Design review of a minibinder against a DUF211 protein

The target is a DUF211 domain-containing protein from Nitrososphaerota.

Target sequence: MPCSSGRRFSAARLPGFRFNAFNLVHLTLPRSVKGGVSKHPPSLARLVLDILKPHVPDLIDFCRALSAVDGVRRVSAVVVEVDVETDTVKITIEGRDIDFEKVREKVKEMGAAVHSVDEVVFEQ

Starting binder sequence: QKIRKEVEIENDKETGDYAMRRIYKDENGKILYYDIELESKDPEKIKEFEEEKERIKKEIESQ

Predicted complex (target, then binder):
Amino acid sequence: MPCSSGRRFSAARLPGFRFNAFNLVHLTLPRSVKGGVSKHPPSLARLVLDILKPHVPDLIDFCRALSAVDGVRRVSAVVVEVDVETDTVKITIEGRDIDFEKVREKVKEMGAAVHSVDEVVFEQ
Amino acid sequence: QKIRKEVEIENDKETGDYAMRRIYKDENGKILYYDIELESKDPEKIKEFEEEKERIKKEIESQ
């Protein structure tokens, strides 16, 4: 059954795409379009992030904190590499109208860094 | 020793439903540890959750 409610958009899967410096502008959606048709701006529905996380907080607490961010309904995480001081974690965040700025703030508050944005999906 | 740690949290703020799953696996995909939590008043979610627990228990027993 095709997804009838949204359009998949996955910019983070392109070769060479890097999240080098913090740049919120390219993840900020435009406001609603005018013209007599009620058309809401696309909603950020899914993020896949590669995160460098200190060992503390543990993974469940880290994910629980992210799940509390506005627009987030589901957080899935897999530890992909464990180093002496950090874990490399692939995190999938799903929801409706996810506030990416607050996701980044929460990640930073917990001492972690977003290494890359691997997938971004907007839905109407 | 290579342990794959997987975590999933559902947090539905409109219903108050909350679910947590934590699964640790070895390199071959064998489940070493499974821990799940559910907070919900929805009988259908509770039933699905109990069925999931039983399925995973049986999978672990067959490994």

All structures and binding effects here are computed rather than measured, and the predictions may be mistaken.

The first candidate carries the binder edits Lys5→Tyr/Asn11→Met, both in the first strand. Lys5 pairs its backbone with target Val79 and rests against it, while Asn11 pairs with target Arg73 and hydrogen-bonds to target Ser67. The calculation strongly disfavors the combination and finds no reliable binding arrangement. Methionine cannot reproduce the hydrogen bonds of an amide, which may matter, but either edit could be responsible.

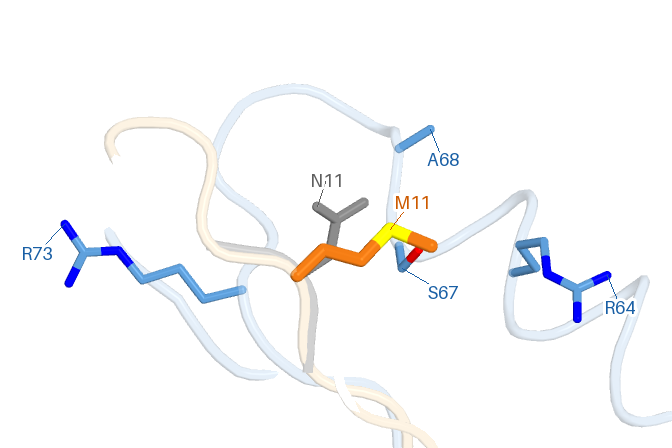
Asn11→Met is overlaid on the parent's pose, with the old side chain gray, the new one orange, and target Arg64, Ser67, Ala68 and Arg73 blue. These views use one predicted model apiece and draw its polar contacts as dashes; the text goes by what most predictions agree on, which may be fewer bonds.

Glu6→Ala/Lys13→Leu changes a strand residue lying against target Val78 and a loop lysine that hydrogen-bonds to the target backbone at Ser67, Val69 and Val72. This is predicted to be very damaging, and the binder cannot be placed with confidence. A lysine amine suits the exposed carbonyls at the end of a helix, where a leucine side chain has nothing to donate. That is a plausible cause, though Ala6 may contribute.

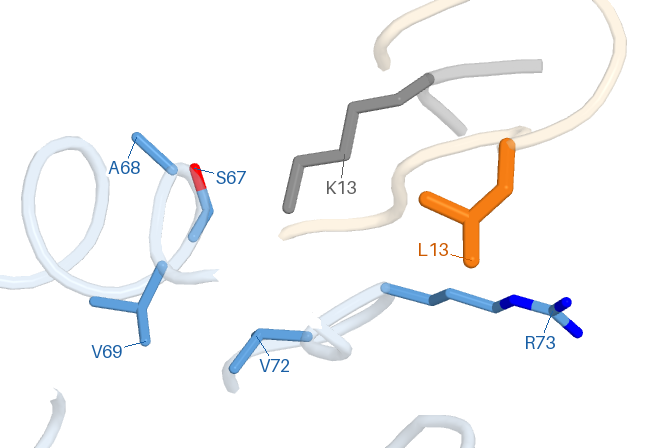
Lys13→Leu is overlaid on the parent's pose near target Ser67, Val69 and Val72.

In Ile9→Gln/Glu14→Asp, the old isoleucine sits against Ile60, Cys63, Arg64 and Ser67 of the target helix and pairs with target Val75. Glu14, in the loop, only grazes target Arg73. The candidate is heavily disfavored, with no dependable pose. The likelier culprit is the polar amide placed where a hydrophobic side chain had covered the helix.

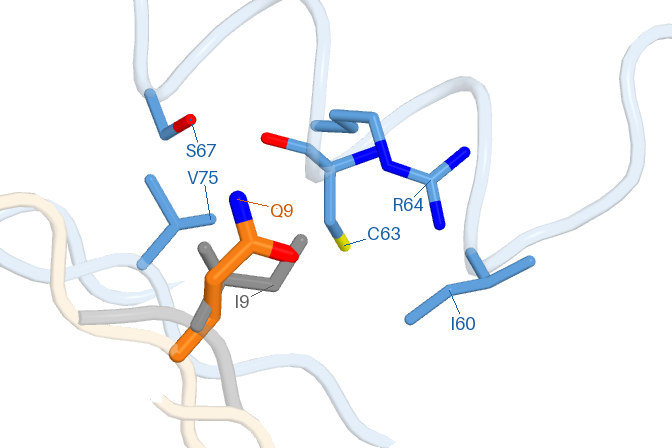
Ile9→Gln is overlaid on the parent's pose among target Ile60, Cys63, Arg64, Ser67 and Val75.

Tyr18→Asp replaces a second-strand residue that hydrogen-bonds to target Arg64. The edit is predicted to be tolerated, without gain, and the parent stays. Asp18 forms a salt bridge with that arginine, but binder Glu10 loses its bridge to target Arg74 and binder Asn11 its bonds to target Ser67. The gain and the losses may roughly cancel.

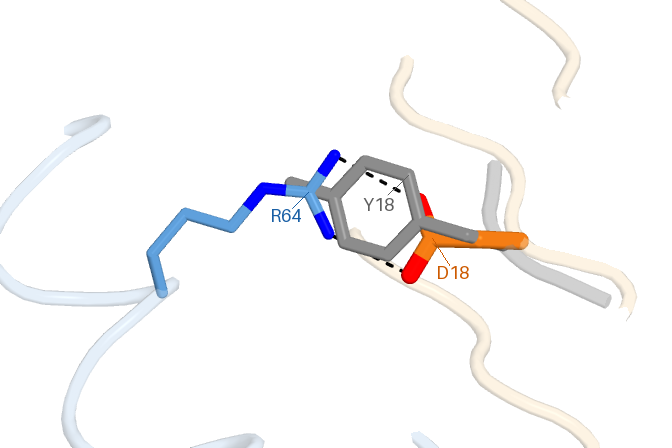
Tyr18→Asp is shown beside target Arg64.

Lys13→Arg/Arg22→Ser alters the lysine at the end of the target helix and a second-strand arginine that just brushes target Ile60. The calculation disfavors it. Arg13 still bonds to the backbone of target Ser67 and Val72 but misses Val69, and binder Asn11 loses its bond to the Ser67 side chain. Ser22 lies against target Ile60. The broad guanidinium group may fit this site less well than a compact amine, although removing Arg22 could carry its own cost.

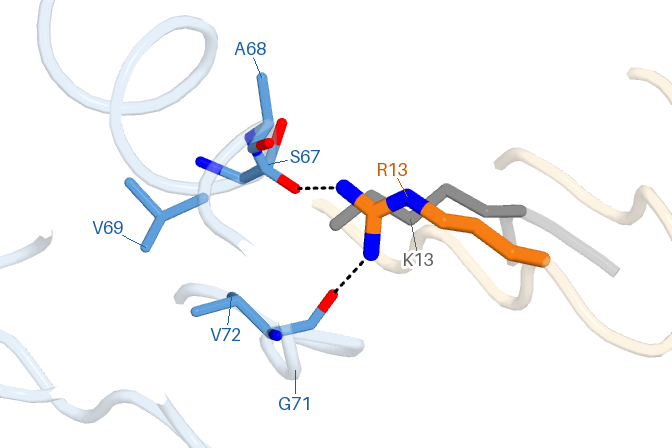
Lys13→Arg is shown with target Ser67, Val69 and Val72.

Lys5→Met changes only the lysine paired with target Val79. The predicted damage is severe, and no trustworthy pose emerges. Methionine has similar reach and could make the same backbone pairing, so the old contacts do not explain the result. It suggests that a polar tip matters here.

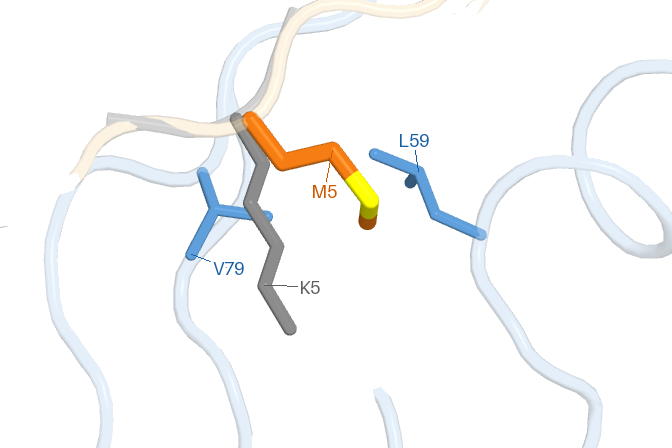
Lys5→Met is overlaid on the parent's pose near target Leu59 and Val79.

Tyr18→Val removes the ring and hydroxyl that reach target Arg64. This edit is favored by the calculation, and the candidate becomes the parent. Val18 rests against Arg64, as binder Met20 now does, and binder Glu39 in the third strand gains a salt bridge to it. Binder Lys13 gives up its contact with target Ala68. A small, strand-friendly valine may leave the arginine room to engage other partners.

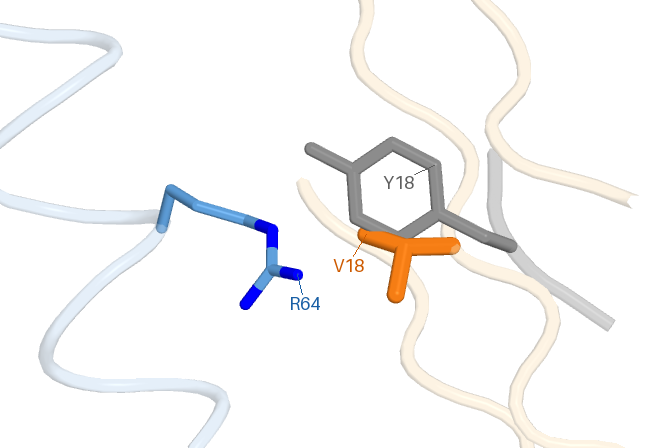
Tyr18→Val is shown beside target Arg64.

Glu8→Gln neutralizes a first-strand residue that forms a salt bridge with target Arg74. Predicted binding is essentially unchanged, and the edit is not kept. Gln8 only skims target Val75 and Ser76, so this bridge appears dispensable, as exposed charge pairs often are.

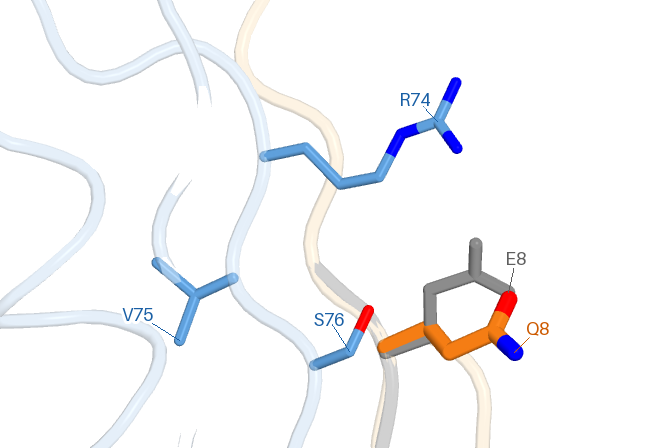
Glu8→Gln is shown with target Arg74, Val75 and Ser76.

Glu8→Gln/Arg21→Asp again removes the bridge to target Arg74 and also reverses the charge of a second-strand residue that scarcely reaches target Ile60. The pair is strongly disfavored, leaving the binder's placement uncertain. Since Gln8 alone is tolerated, Asp21 is implicated, by itself or in combination. Aspartate is a poor strand former and might unsettle the binder's own sheet.

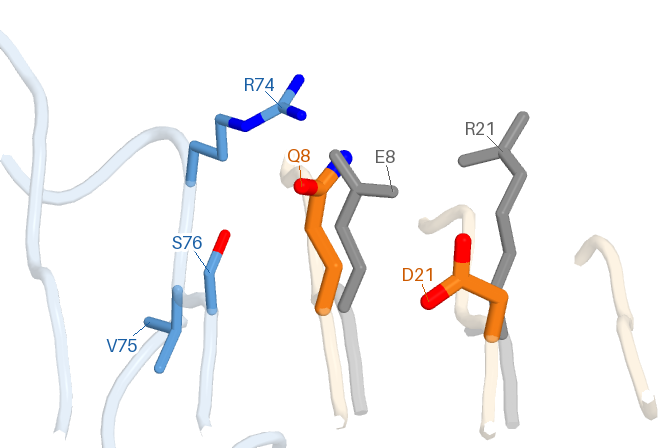
Glu8→Gln/Arg21→Asp is overlaid on the parent's pose with target Arg74, Val75 and Ser76.

Glu6→Pro replaces the first-strand residue lying on target Val78. A large loss in binding is predicted. Pro6 makes only glancing contact with target Ala77 and Val78, and neighboring Lys5 loses its backbone bond to target Val79. Binder Asn11 also loses a bond to target Ser67, and binder Val18 leaves target Arg64. Proline's ring restricts the backbone and probably distorts the strand pairing.

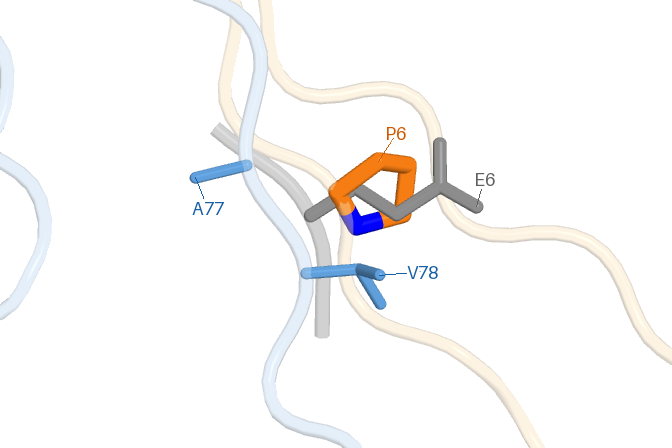
Glu6→Pro is shown with target Ala77 and Val78.

Lys5→Gln/Ile36→Ser changes the partner of target Val79 and a third-strand residue with no lasting target contact. It is predicted to be advantageous, and both edits pass into the parent. Gln5 keeps the pairing and packing with Val79 and adds contact with target Leu59, while Ser36 stays off the interface. Glutamine may work by packing with its stem while keeping a polar tip, but its share cannot be separated from that of Ser36.

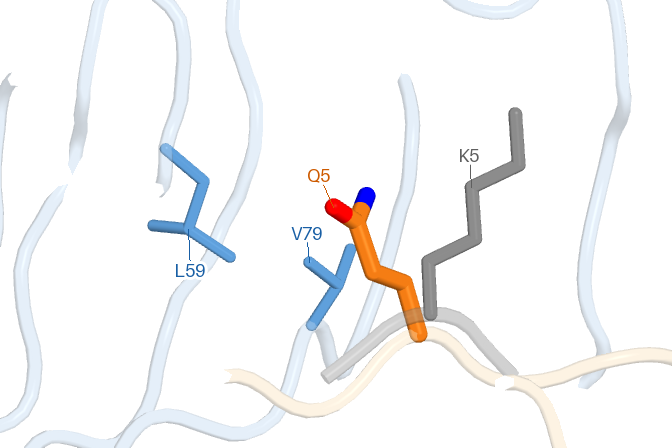
Lys5→Gln is shown near target Leu59 and Val79, with the old binder laid onto the new pose.

Arg4→Asp/Ile9→Asp puts acids into the first strand. In this parent, Arg4 hydrogen-bonds to the backbone of target Val79, and Ile9 covers target Cys63, Arg64 and Ser67. The calculation disfavors this by a wide margin and gives no credible pose. Burying a charge at position 9 is probably costly, in line with the earlier glutamine result, though neither candidate tests that position alone.

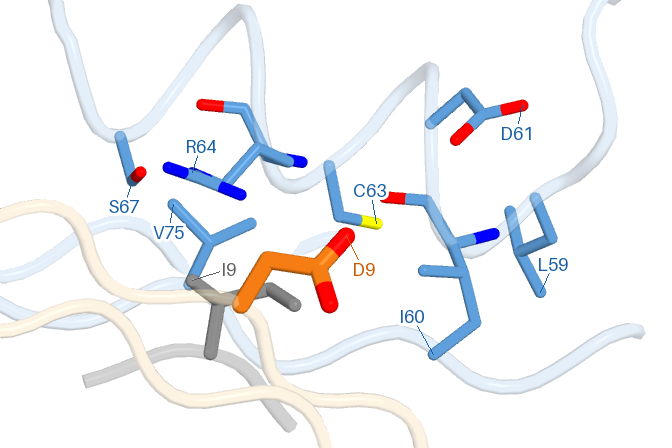
Ile9→Asp is overlaid on the parent's pose among target Ile60, Cys63, Arg64, Ser67 and Val75.

Glu27→Met falls in a binder loop that makes no persistent contact with the target. It is predicted to be neutral and is not carried forward. Methionine finds no stable partner either, which likely accounts for the indifference.

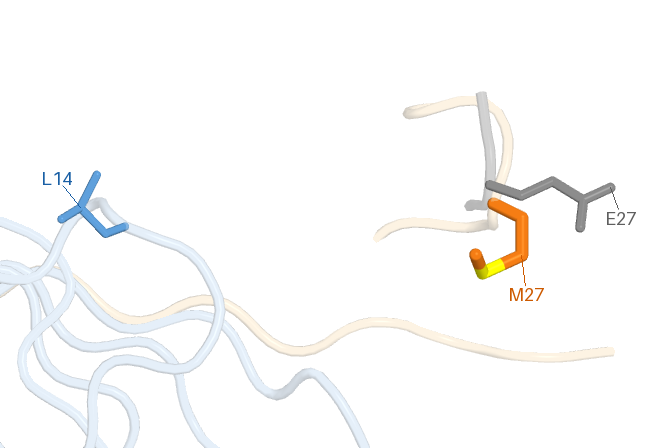
Glu27→Met is shown with target Leu14.

Val7→Ile enlarges a first-strand residue that nestles against target Leu59, Ile60 and Cys63 and pairs with target Ala77. This small edit is predicted to be highly damaging. Ile7 keeps the same partners, while binder Gln5 loses target Leu59 and binder Lys13 gains a bond to the backbone of target Ala68. These shifts hardly explain so large an effect, but the site may be too tight for an extra carbon.

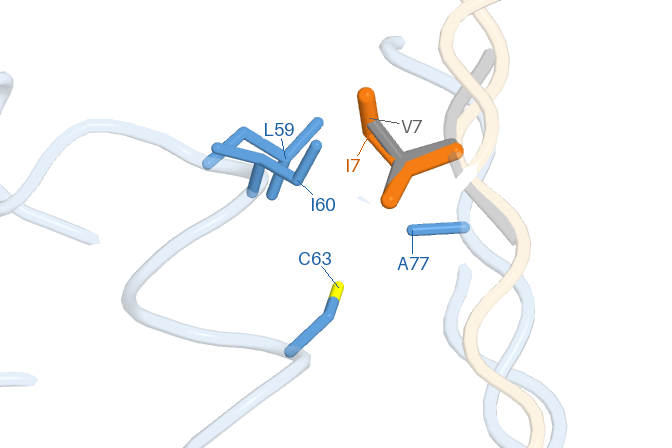
Val7→Ile is shown among target Leu59, Ile60, Cys63 and Ala77.

Met20→Gln/Ile23→Met edits the second strand, where Met20 leans on target Ile60 and Ile23 has no regular target partner. The calculation favors the pair, making this the new parent. Gln20 stays against Ile60 and adds a hydrogen bond to target Arg64, while Met23 remains uninvolved at the interface. Glutamine seems suited to a spot where a hydrophobic patch borders a charge, though Met23 could help through the binder's fold.

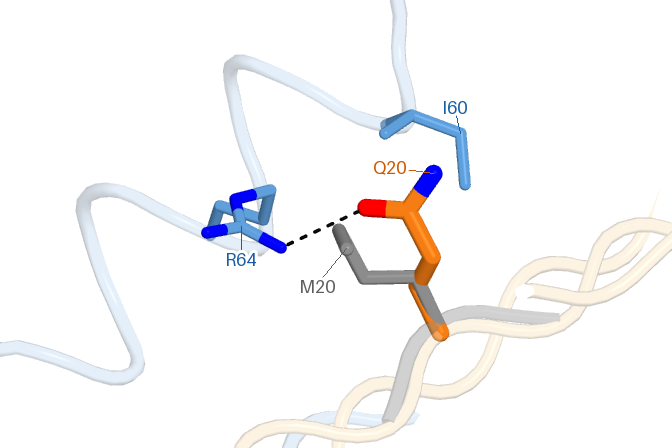
Met20→Gln is shown with target Ile60 and Arg64.

Arg22→Ala shortens a side chain that, in the current parent, forms a salt bridge with target Asp58 and lies along target Ile60. The edit is sharply disfavored. Ala22 still touches Ile60, but the bridge is gone, as is a bond from binder Asn11 to target Ser67. Arginine's reach and charge appear valuable here, in contrast to the expendable charge at position 8.

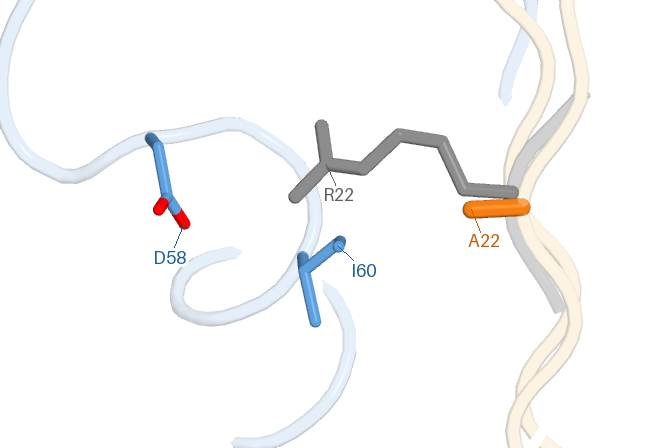
Arg22→Ala is shown with target Asp58 and Ile60.

Glu8→Met/Gln20→Leu puts hydrophobic residues in place of the salt-bridge partner of target Arg74 and the hydrogen-bond partner of target Arg64. The prediction is one of substantial damage. Met8 rests on Arg74 and Leu20 on target Ile60, with neither polar interaction surviving. Binder Lys13 also loses its bonds to target Ser67 and Val69, and binder Arg22 its bridge to target Asp58. Because Glu8 could be neutralized earlier, suspicion leans toward Leu20, although methionine at position 8 is untested alone.

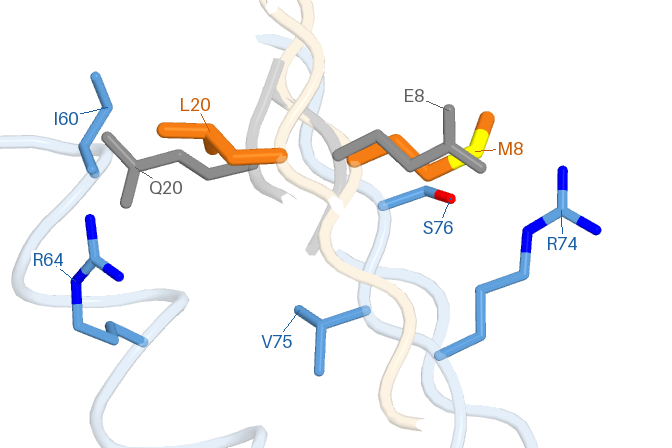
Glu8→Met/Gln20→Leu is shown with target Ile60, Arg64 and Arg74.

Gln5→Met/Arg21→Lys changes the glutamine against target Leu59 and Val79 and the arginine at the fringe of target Ile60. This candidate is strongly disfavored by the calculation. Met5 retains the glutamine's contacts, Lys21 has no consistent target partner, and binder Gln20 comes away from Ile60. The contacts say little about the size of the loss, but the earlier result for methionine alone points toward position 5.

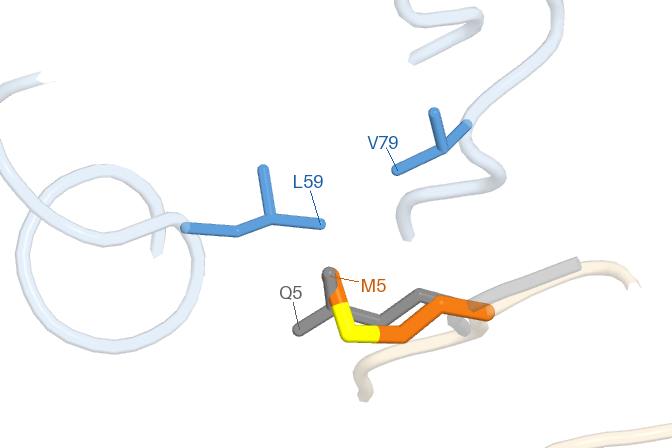
Gln5→Met is shown with target Leu59 and Val79.

Glu6→Phe/Asn11→Thr replaces the residue on target Val78 and the asparagine bonded to target Ser67 and Arg73. Together the edits are predicted to be tolerated, with no advantage, so the parent stands. Phe6 lies on Val78, joined by binder Arg4. Thr11 keeps the backbone pairing with Arg73 and bonds to the backbone of target Val72 in place of Ser67, while binder Lys13 loses its bond to target Val69. A small polar residue at position 11 can apparently find another partner, though the packing on Val78 may mask a cost.

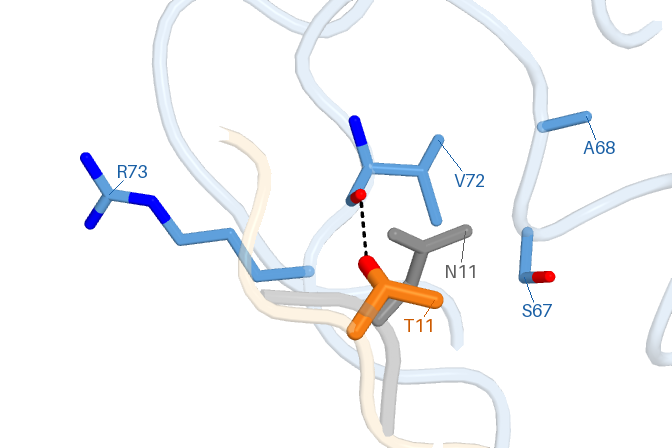
Asn11→Thr is shown with target Ser67, Ala68, Val72 and Arg73.

The best design overall carries Lys5→Gln/Tyr18→Val/Met20→Gln/Ile23→Met/Ile36→Ser. The calculation favors it greatly over the starting binder and models its interface with confidence.

Final binder sequence: QKIRQEVEIENDKETGDVAQRRMYKDENGKILYYDSELESKDPEKIKEFEEEKERIKKEIESQ

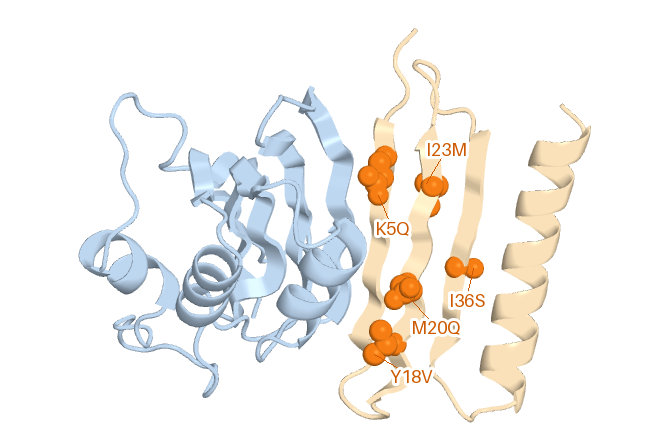
The final complex is shown with the target pale blue, the binder pale orange and the side chains that differ from the start as orange spheres.

The predictions favor a binder whose first strand extends the target's sheet, with binder positions 5, 7, 9 and 11 pairing with target Val79, Ala77, Val75 and Arg73. The middle of that strand should be hydrophobic and closely fitted to the target helix, with valine at 7 and isoleucine at 9. Its ends do best with polar side chains, glutamine at 5 and asparagine or perhaps threonine at 11, followed by Lys13 to meet the target backbone at Ser67, Val69 and Val72. Across the helix, the preferred binder offers Val18, Gln20 and Glu39 around target Arg64, and Arg22 reaching past target Ile60 to Asp58.

The calculation argues most directly against methionine at binder position 5, proline at 6, isoleucine at 7 and alanine at 22. Combined edits also warn against polar residues at 9, replacement of Lys13, leucine at 20 and aspartate at 21. There appears to be latitude in the charges at 8 and 27, and possibly room for an aromatic side chain at 6, though none of those edits brings a predicted gain.